# Nanobody replacements against a DUF5776 domain

An arginine offers a positive charge amid the tyrosines and aliphatic side chains of this site. The target is the DUF5776 domain-containing protein of Levilactobacillus brevis, possibly just one domain of it, and the binder is a nanobody. Every structure and binding outcome here is computed, with nothing measured.

Target sequence: MYRDVQFTKQNRRHWYQRQPQTKRPQFVVTGYARTKAGTLRYQIHDVNHHSATDGQRGYITANSKFVMPTYYQTAPKRIKVISPHGVNAYRQINLTQKKRHYRVGTTITVKAIKSYHLTTRLVLSNGTYVTANKILVAKK

Starting nanobody: EVQLVESGGGLVQAGGSLRLFCAASGFDLDFLDSAWLRQAPGKRREWVALIDLYGNTYYADSVKDRFTISRDNAKNTVSLQMNSLKPEDTAIYFCARRDVDFRLLWGQGTQVTVSS

Predicted starting complex, target first:
């Protein structure tokens, strides 16, 4: 269960303000969960502080037009590292056993994509795994 | 497995300084953002300082201009320089970091006690 209990005890938390990747989302995704029926839902925090949704926490479906998937769902041919301190490639799908570091601005060829829990992983030609998080890597 | 460990806490006289450190035991995870929080006895946990993915820093009003959050990406550490300490800064200080899967990782906390 990914209710993000630690965040619910901190009513004045400001973990994310803005994301510079092309567009700023109206909500910050703080987690996700599945219902018994298997429906993917995103836990959100409204960072715009508007009256209708100000400070609300809850779940929305993955089909919501107001929330973009955080991870690539299909393998892009190439990605560019947009994280200012880079990303790592790992031997394990859970992103452990660092094999290589790629600096910001590096273009990496992607061979495949695999699901991992509620996320996805980009698979490189040497069999290593890189985060598919759109905050850290961008489709080229 | 990644674990966060805080250090640098202790007893200090009012007006003094301390530097807290938060080390990740694994170099295997990249983090999106990092924060320090604190909890005084009988009070709710409150955020103190945050450093985002881009290096921007944010502070609670009560610590602004006295505390400085820093990050060392090579060592995968986050630190909090605390100057001009006051008795009201007495609390358990927690390091929190959010990884690339949005998991929120916490340390166990380090006690800071500021005597008058």
């Amino acid at each position: 269960m990914y209710r993000d209990v630690q965040f619910t005890k901190q009513n004045r938390r400001h973990w994310y303000q803005r994301q510079p990747q092309t567009k700023r989302p109206q909500f910050v995704v703080t987690g996700y969960a599945r219902t018994k029926a298997g429906t993917l839902r995103y836990q959100i925090h409204d960072v715009n502080h508007h009256s209708a949704t100000d400070g609300q926490r809850g779940y929305i479906t993955a089909n919501s037009k107001f929330v973009m998937p955080t991870y690539y769902q299909t393998a892009p041919k190439r990605i560019k590292v947009i994280s200012p301190h880079g990303v790592n490639a790992y031997r394990q799908i859970n992103l452990t056993q660092k094999k290589r570091h790629y600096r910001v601005g590096t273009t990496i060829t992607v061979k495949a994509i695999k699901s991992y829990h509620l996320t996805t992983r980009l698979v490189l030609s040497n069999g290593t795994y890189v985060t598919a998080n759109k905050i850290l890597v961008a489709k080229k | 497995e990644v674990q966060l460990v805080e250090s640098g806490g202790g007893l200090v006289q009012a007006g003094g300084s301390l530097r807290l450190f938060c080390a990740a035991s694994g170099f295997d995870l990249d983090f999106l953002d990092s924060a320090w929080l604190r909890q005084a006895p009988g009070k709710r946990r409150e955020w103190v300082a945050l450093i985002d993915l881009y290096g921007n820093t944010y502070y609670a009003d009560s610590v602004k201009d006295r505390f400085t959050i820093s990050r060392d990406n090579a060592k995968n550490t986050v630190s909090l320089q605390m100057n001009s300490l006051k008795p009201e800064d007495t609390a358990i200080y927690f390091c929190a970091r959010r990884d690339v899967d949005f998991r929120l990782l916490w340390g166990q906390g380090t006690q800071v006690t500021v005597s008058s």

Numbering runs sequentially along each chain, not by an antibody scheme. Residues belong to the binder unless labelled as the target's.

Initially, D101 in CDR3 forms a salt bridge with that arginine, target R121. In CDR1, D28 and D30 hydrogen-bond to target Y90 and N88, respectively, while L53 and Y54 in CDR2 rest against target P84. Each trial is compared with the parent, the best design so far.

1. F27K/L50H/R98F is introduced. What happens to binding? Prediction: binding decreases. F27 (CDR1) and L50 (CDR2) have no stable target contacts, and R98 (CDR3) only grazes target T30. The variant cannot be placed confidently, and these sparse contacts do not explain why.

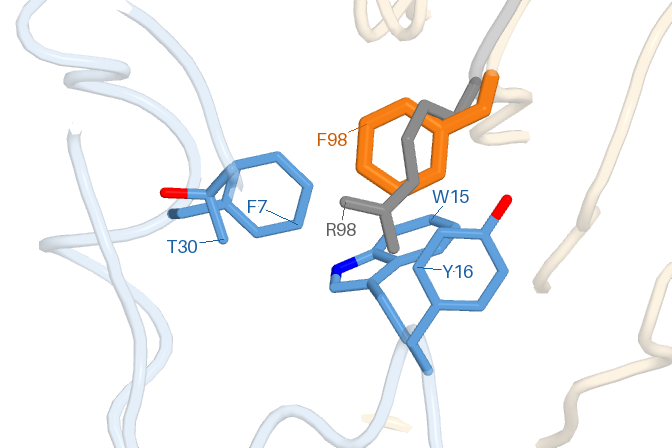
R98F overlaid on the parent's pose near target W15 and T30, with the old side chain gray, the new one orange and target residues blue. Only one of the repeated predictions is pictured each time, with dashes for its possible hydrogen bonds; the description keeps to bonds found in a majority of the models.

2. Does D33A/Y54F/F102G reduce affinity for the target? Prediction: yes, affinity seems to fall sharply. No reliable pose emerges. Glycine removes the CDR3 ring lying against target T70 and I135, a plausible cost, although Y54 also loses its hydroxyl and D33, a CDR1 residue without steady contacts, its charge.

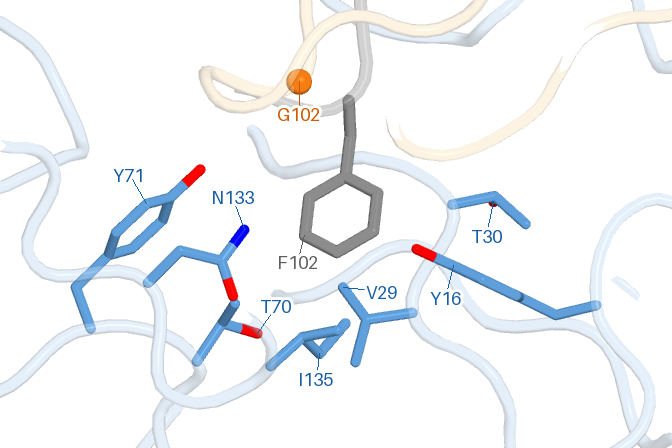
F102G overlaid on the parent's pose near target T70 and I135.

3. How would you characterise the binding outcome of L29A/L50Y? Prediction: improved binding. In CDR1, L29 brushes target Y90 and L95, whereas alanine brushes only the former. Neither residue at position 50 engages the target. The pose shifts, but the contacts leave the gain unexplained. This variant becomes the parent.

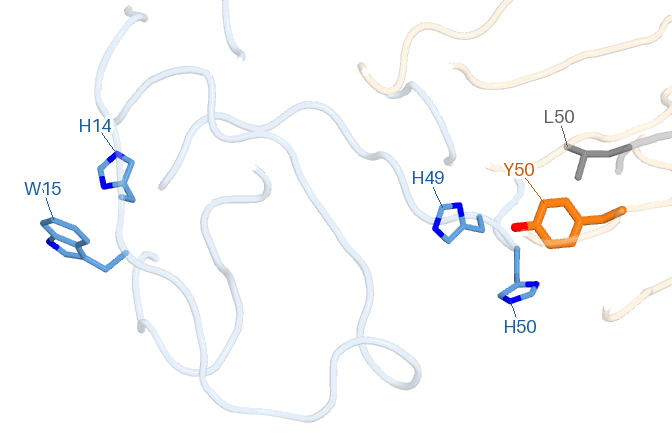
L50Y near target H49 and H50.

4. How does A29V/D101Y/L104M change affinity? Prediction: it probably lowers it greatly. The pose becomes uncertain. Tyrosine lacks the charge that pairs D101 with target R121, making it the likeliest culprit. A29 only skims the target, and L104 in CDR3 has no lasting contact.

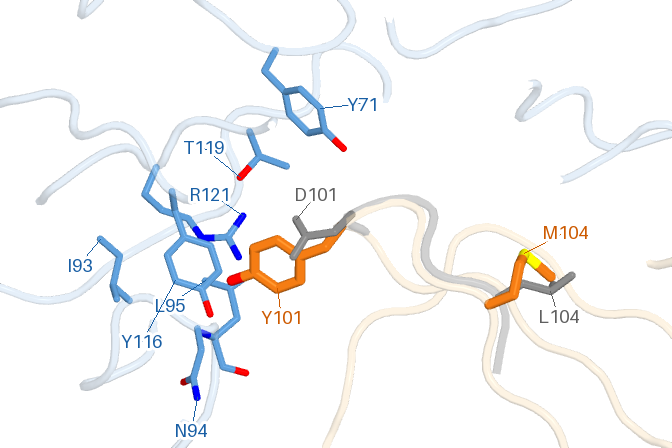
D101Y/L104M overlaid on the parent's pose near target Y71, T119 and R121.

5. Suppose D28S/D101L were introduced. What would happen to binding? Prediction: it would probably weaken greatly. No dependable pose remains. Leucine cannot form the salt bridge to target R121 either. D28 hydrogen-bonds to target N88 and Y90 through its backbone, which serine retains, but it also meets target K98, so both replacements may matter.

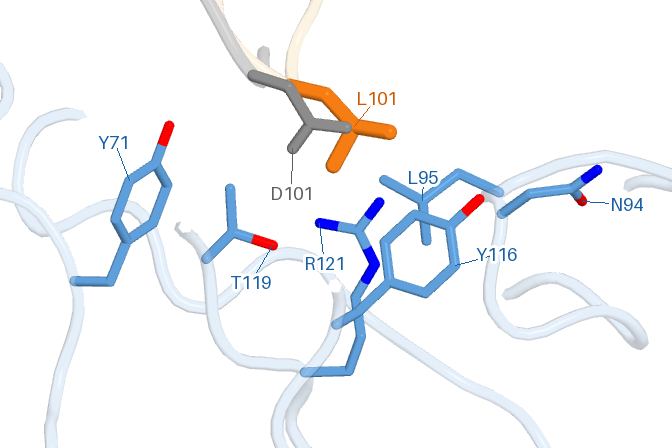
D101L overlaid on the parent's pose near target T119 and R121.

6. A29S/Y50L/Y54F is introduced. What happens to binding? Prediction: binding decreases. The binder docks differently, yet F54 still rests against target P84, S29 only grazes target N88 and Y90, and position 50 remains unengaged. No lost contact at these positions accounts for the decline.

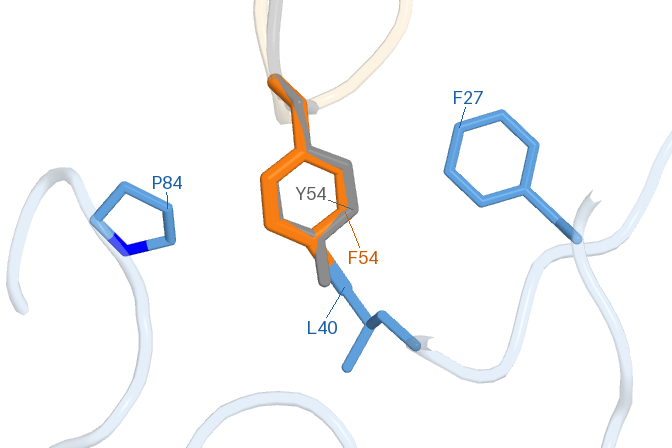
Y54F near target L40 and P84, with the parent overlaid on the new pose.

7. Does Y58S/R98K/L104F reduce affinity? Prediction: yes, affinity seems to decrease. K98 keeps arginine's contact with target H49, F104 joins it, and S58 in CDR2 newly brushes target H50. As the pose shifts, D28 gains a salt bridge to target K98 but loses its backbone hydrogen bond to target Y90, while D30 engages target N88 further. Added contacts need not mean a better design.

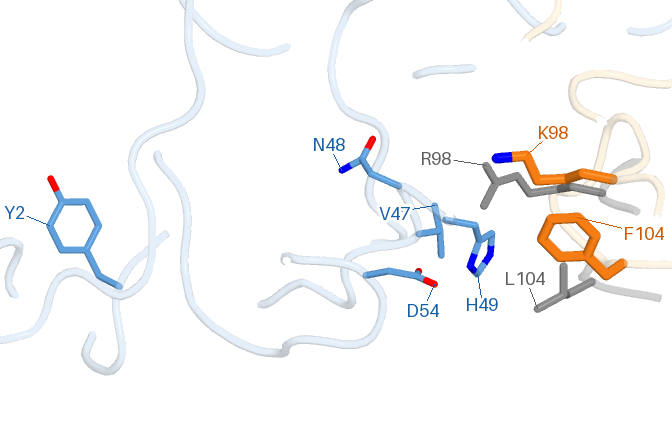
R98K/L104F near target N48 and H49.

8. How would you characterise the outcome of Y54F/Y58F/R103G? Prediction: severely impaired binding. The variant finds no convincing pose. Of these residues, only Y54 has a steady contact, with target P84. All three variants carrying Y54F lose ground, hinting that the hydroxyl matters, though glycine might also loosen CDR3 here.

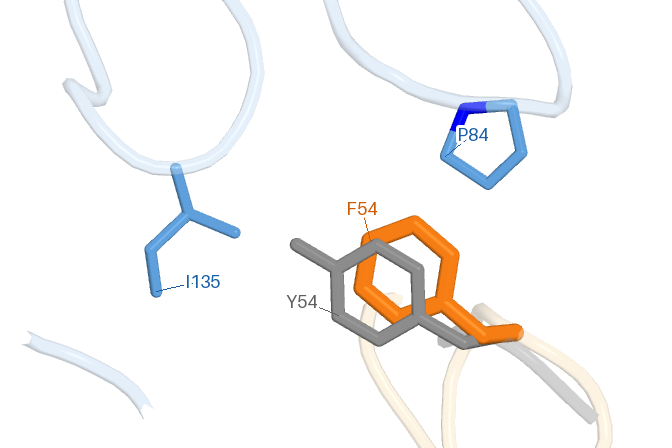
Y54F overlaid on the parent's pose near target P84 and I135.

9. How does F31H/L53I change affinity? Prediction: it probably raises it. In a new pose, H31 in CDR1 lightly touches target H85 and L136, where phenylalanine had no steady partner. I53 keeps target P84, trading leucine's contact with target L136 and backbone hydrogen bond to target H85 for contacts with target S83 and I135. Its earlier branch point may suit this loop, though neither replacement is tested alone. Both carry forward.

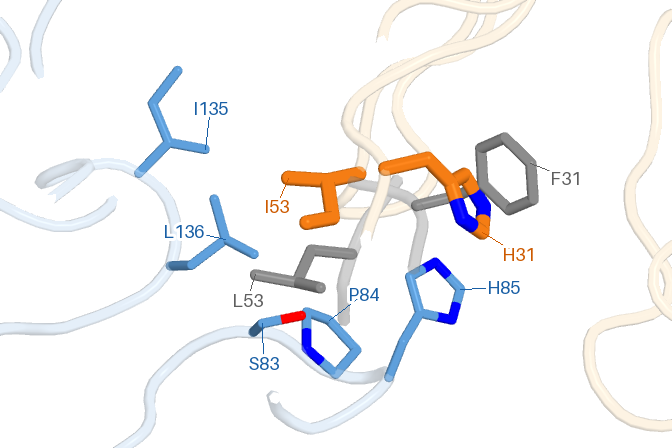
L53I/F31H near target S83, P84, H85, I135 and L136.

10. Suppose D28A/D30Q/R98S were introduced. What would happen to binding? Prediction: it would probably weaken greatly. The pose is no longer reliable. Alanine cannot keep D28's salt bridge to target K98, and the longer, neutral glutamine may disrupt D30's hydrogen bonds to target N88 and Y90. R98, which only grazes target V28, seems less likely to be responsible.

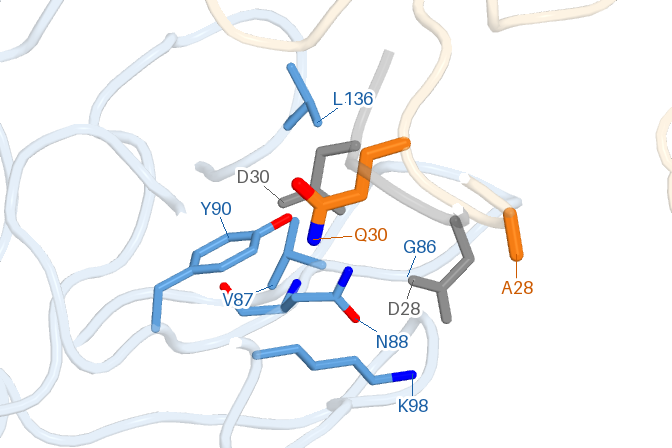
D30Q/D28A overlaid on the parent's pose near target N88, Y90 and K98.

11. A29D/I53L is introduced. What happens to binding? Prediction: binding decreases sharply. Unlike alanine, D29 hydrogen-bonds to target N88 and pairs with target K98. However, D28 loses those same interactions, and D30 loses its backbone bond to target Y90, suggesting that the new acid displaces its neighbours. Meanwhile, L53 gives up target S83 and I135 while gaining target H85.

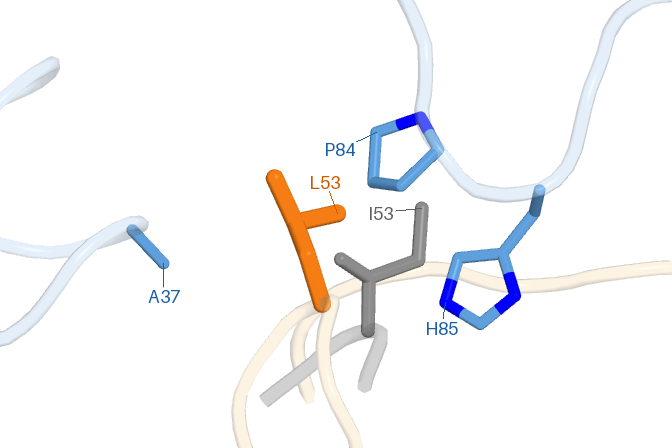
I53L near target P84 and H85, with the parent overlaid on the new pose.

12. Does F27N/Y50L/Y58L reduce affinity? Prediction: no, affinity seems to increase. Positions 27 and 50 stay unengaged, and L58 merely brushes target G58. The benefit may be indirect: in the shifted pose, D30 reaches target L136 and Y54 hydrogen-bonds to the backbone of target I82, although F102 leaves target I135. This variant becomes the parent.

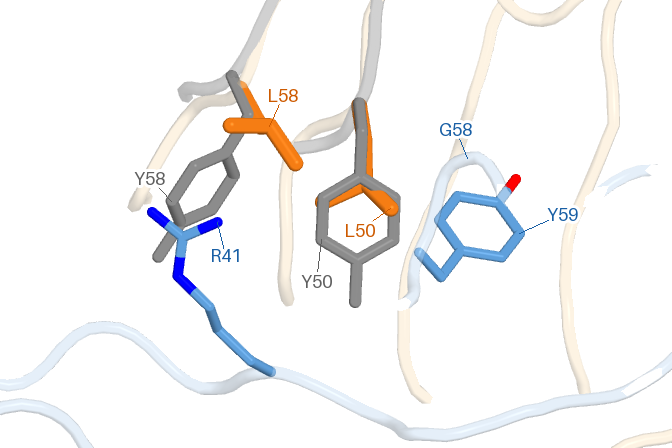
Y58L/Y50L near target R41, G58 and Y59, with the parent overlaid on the new pose.

13. How would you characterise the outcome of N56Q/D101F/F102V? Prediction: severely impaired binding. The variant cannot be placed with confidence. F101 has no charge to offer target R121, and valine probably covers less of target V29, T70 and Y71 than the ring of F102 does. N56 in CDR2 only skims target G38, T39 and L40.

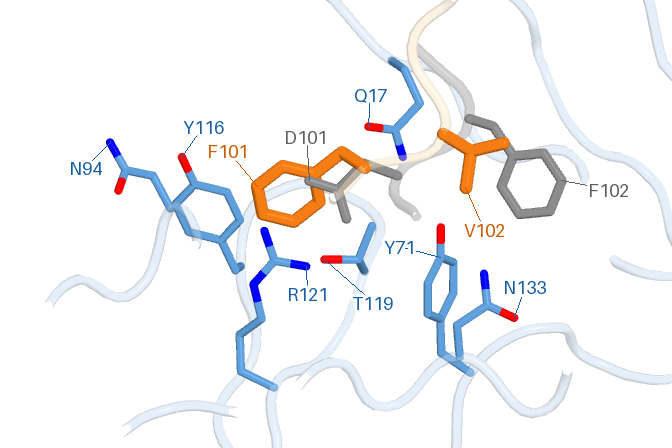
F102V/D101F overlaid on the parent's pose near target Y71, T119 and R121.

14. How does H31F/I53L change affinity? Prediction: it probably lowers it greatly. This reverses trial 9. F31 loses histidine's light contacts, and L53 exchanges target S83 for target L136 and a backbone bond to target H85. Despite gains elsewhere, D30 loses close contact with target V87 and N88 and its backbone bond to target Y90. The H31/I53 pair may help seat CDR1.

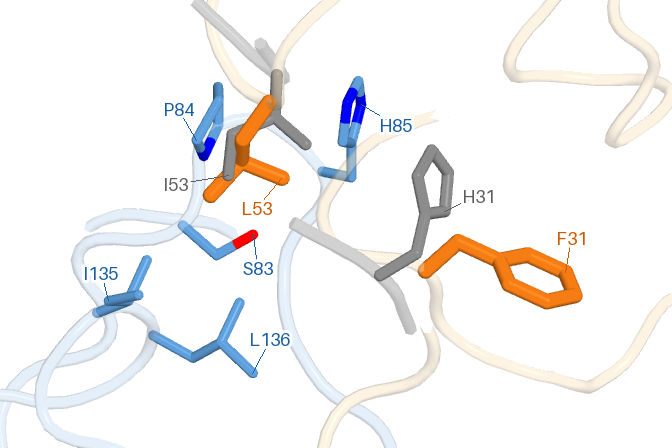
I53L/H31F near target S83, P84, H85 and L136.

15. Suppose A29L/I53L/L58Y were introduced. What would happen to binding? Prediction: it would probably weaken greatly. L29 adds bulk without new contacts, L53 loses target S83, and Y58 has no steady partner. The shift may be the real cost, since D30 draws away from target N88 and L136, and Y54 loses its bond to target I82.

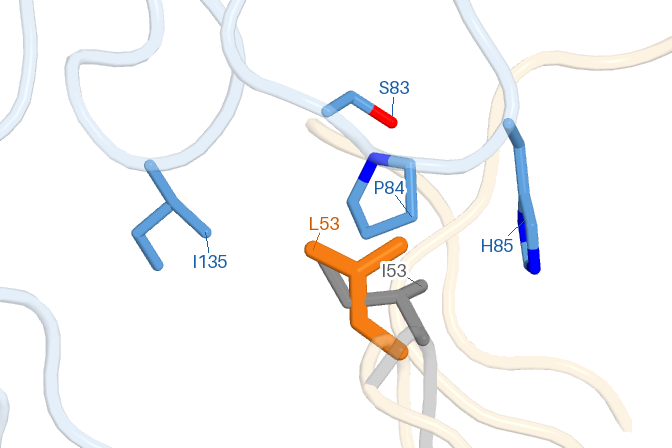
I53L near target S83, P84 and H85, with the parent overlaid on the new pose.

16. D101S/L104W is introduced. What happens to binding? Prediction: binding decreases sharply. Serine only grazes target Y71, T119 and R121, and the salt bridge disappears. W104, like leucine, finds no partner. F102 regains target I135, but D30 loses target L136 and Y54 its bond to target I82. Small size and polarity apparently cannot substitute for charge at position 101.

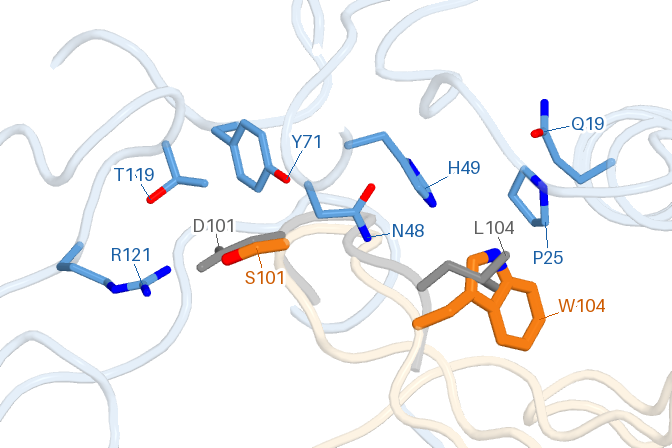
D101S/L104W near target Y71, T119 and R121.

17. Does A29F/I53L reduce affinity? Prediction: yes, affinity seems to decrease. F29 skims target N88 and Y90 just as alanine does, and L53 keeps all of isoleucine's partners. Yet D30 and Y54 lose the same contacts as in trial 15, suggesting that side-chain shape here influences how neighbouring residues sit.

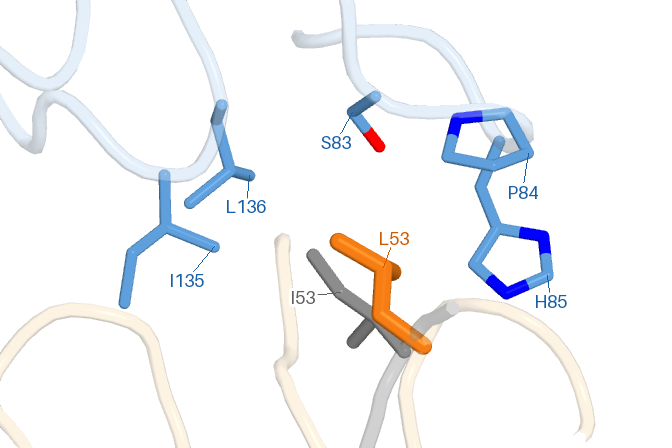
I53L near target S83, P84 and H85.

The best design comes from trial 12 and carries F27N/L29A/F31H/L53I/Y58L, with position 50 back to leucine. Its modelled interface is confident, and it is predicted to bind far better than the start.

Final nanobody: EVQLVESGGGLVQAGGSLRLFCAASGNDADHLDSAWLRQAPGKRREWVALIDIYGNTLYADSVKDRFTISRDNAKNTVSLQMNSLKPEDTAIYFCARRDVDFRLLWGQGTQVTVSS

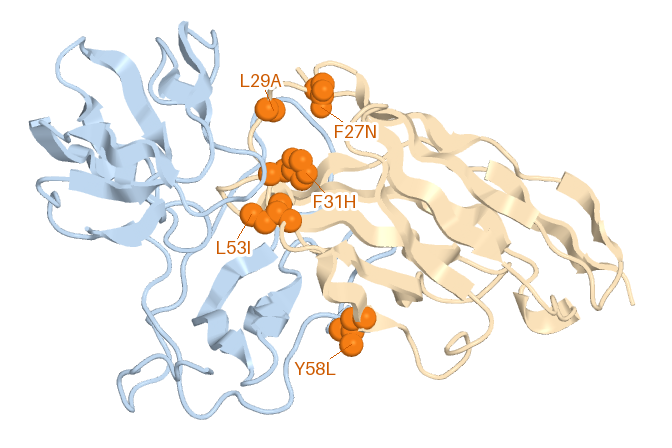
The final complex, with the target pale blue, the binder pale orange and side chains that differ from the start as orange spheres.

For this target, the predictions favor three contact regions. In CDR3, they favor aspartate at 101 opposite target R121 and an aromatic ring at 102 against target V29, T70 and Y71, with V100's backbone bonding to target Y71 and N133. In CDR1, they favor D28 paired with target K98 and D30 hydrogen-bonded to target N88 and Y90, with a small alanine between them, H31 alongside and L32 against target I135 and L136. In CDR2, they favor isoleucine at 53 against target S83, P84 and H85, and a tyrosine at 54 that can hydrogen-bond to the target's backbone.

They disfavor neutralising D101 or the D28/D30 pair, shrinking F102, removing Y54's hydroxyl, adding bulk or charge at 29, and returning to leucine at 53. Because every trial combines replacements, each single-position preference remains an inference.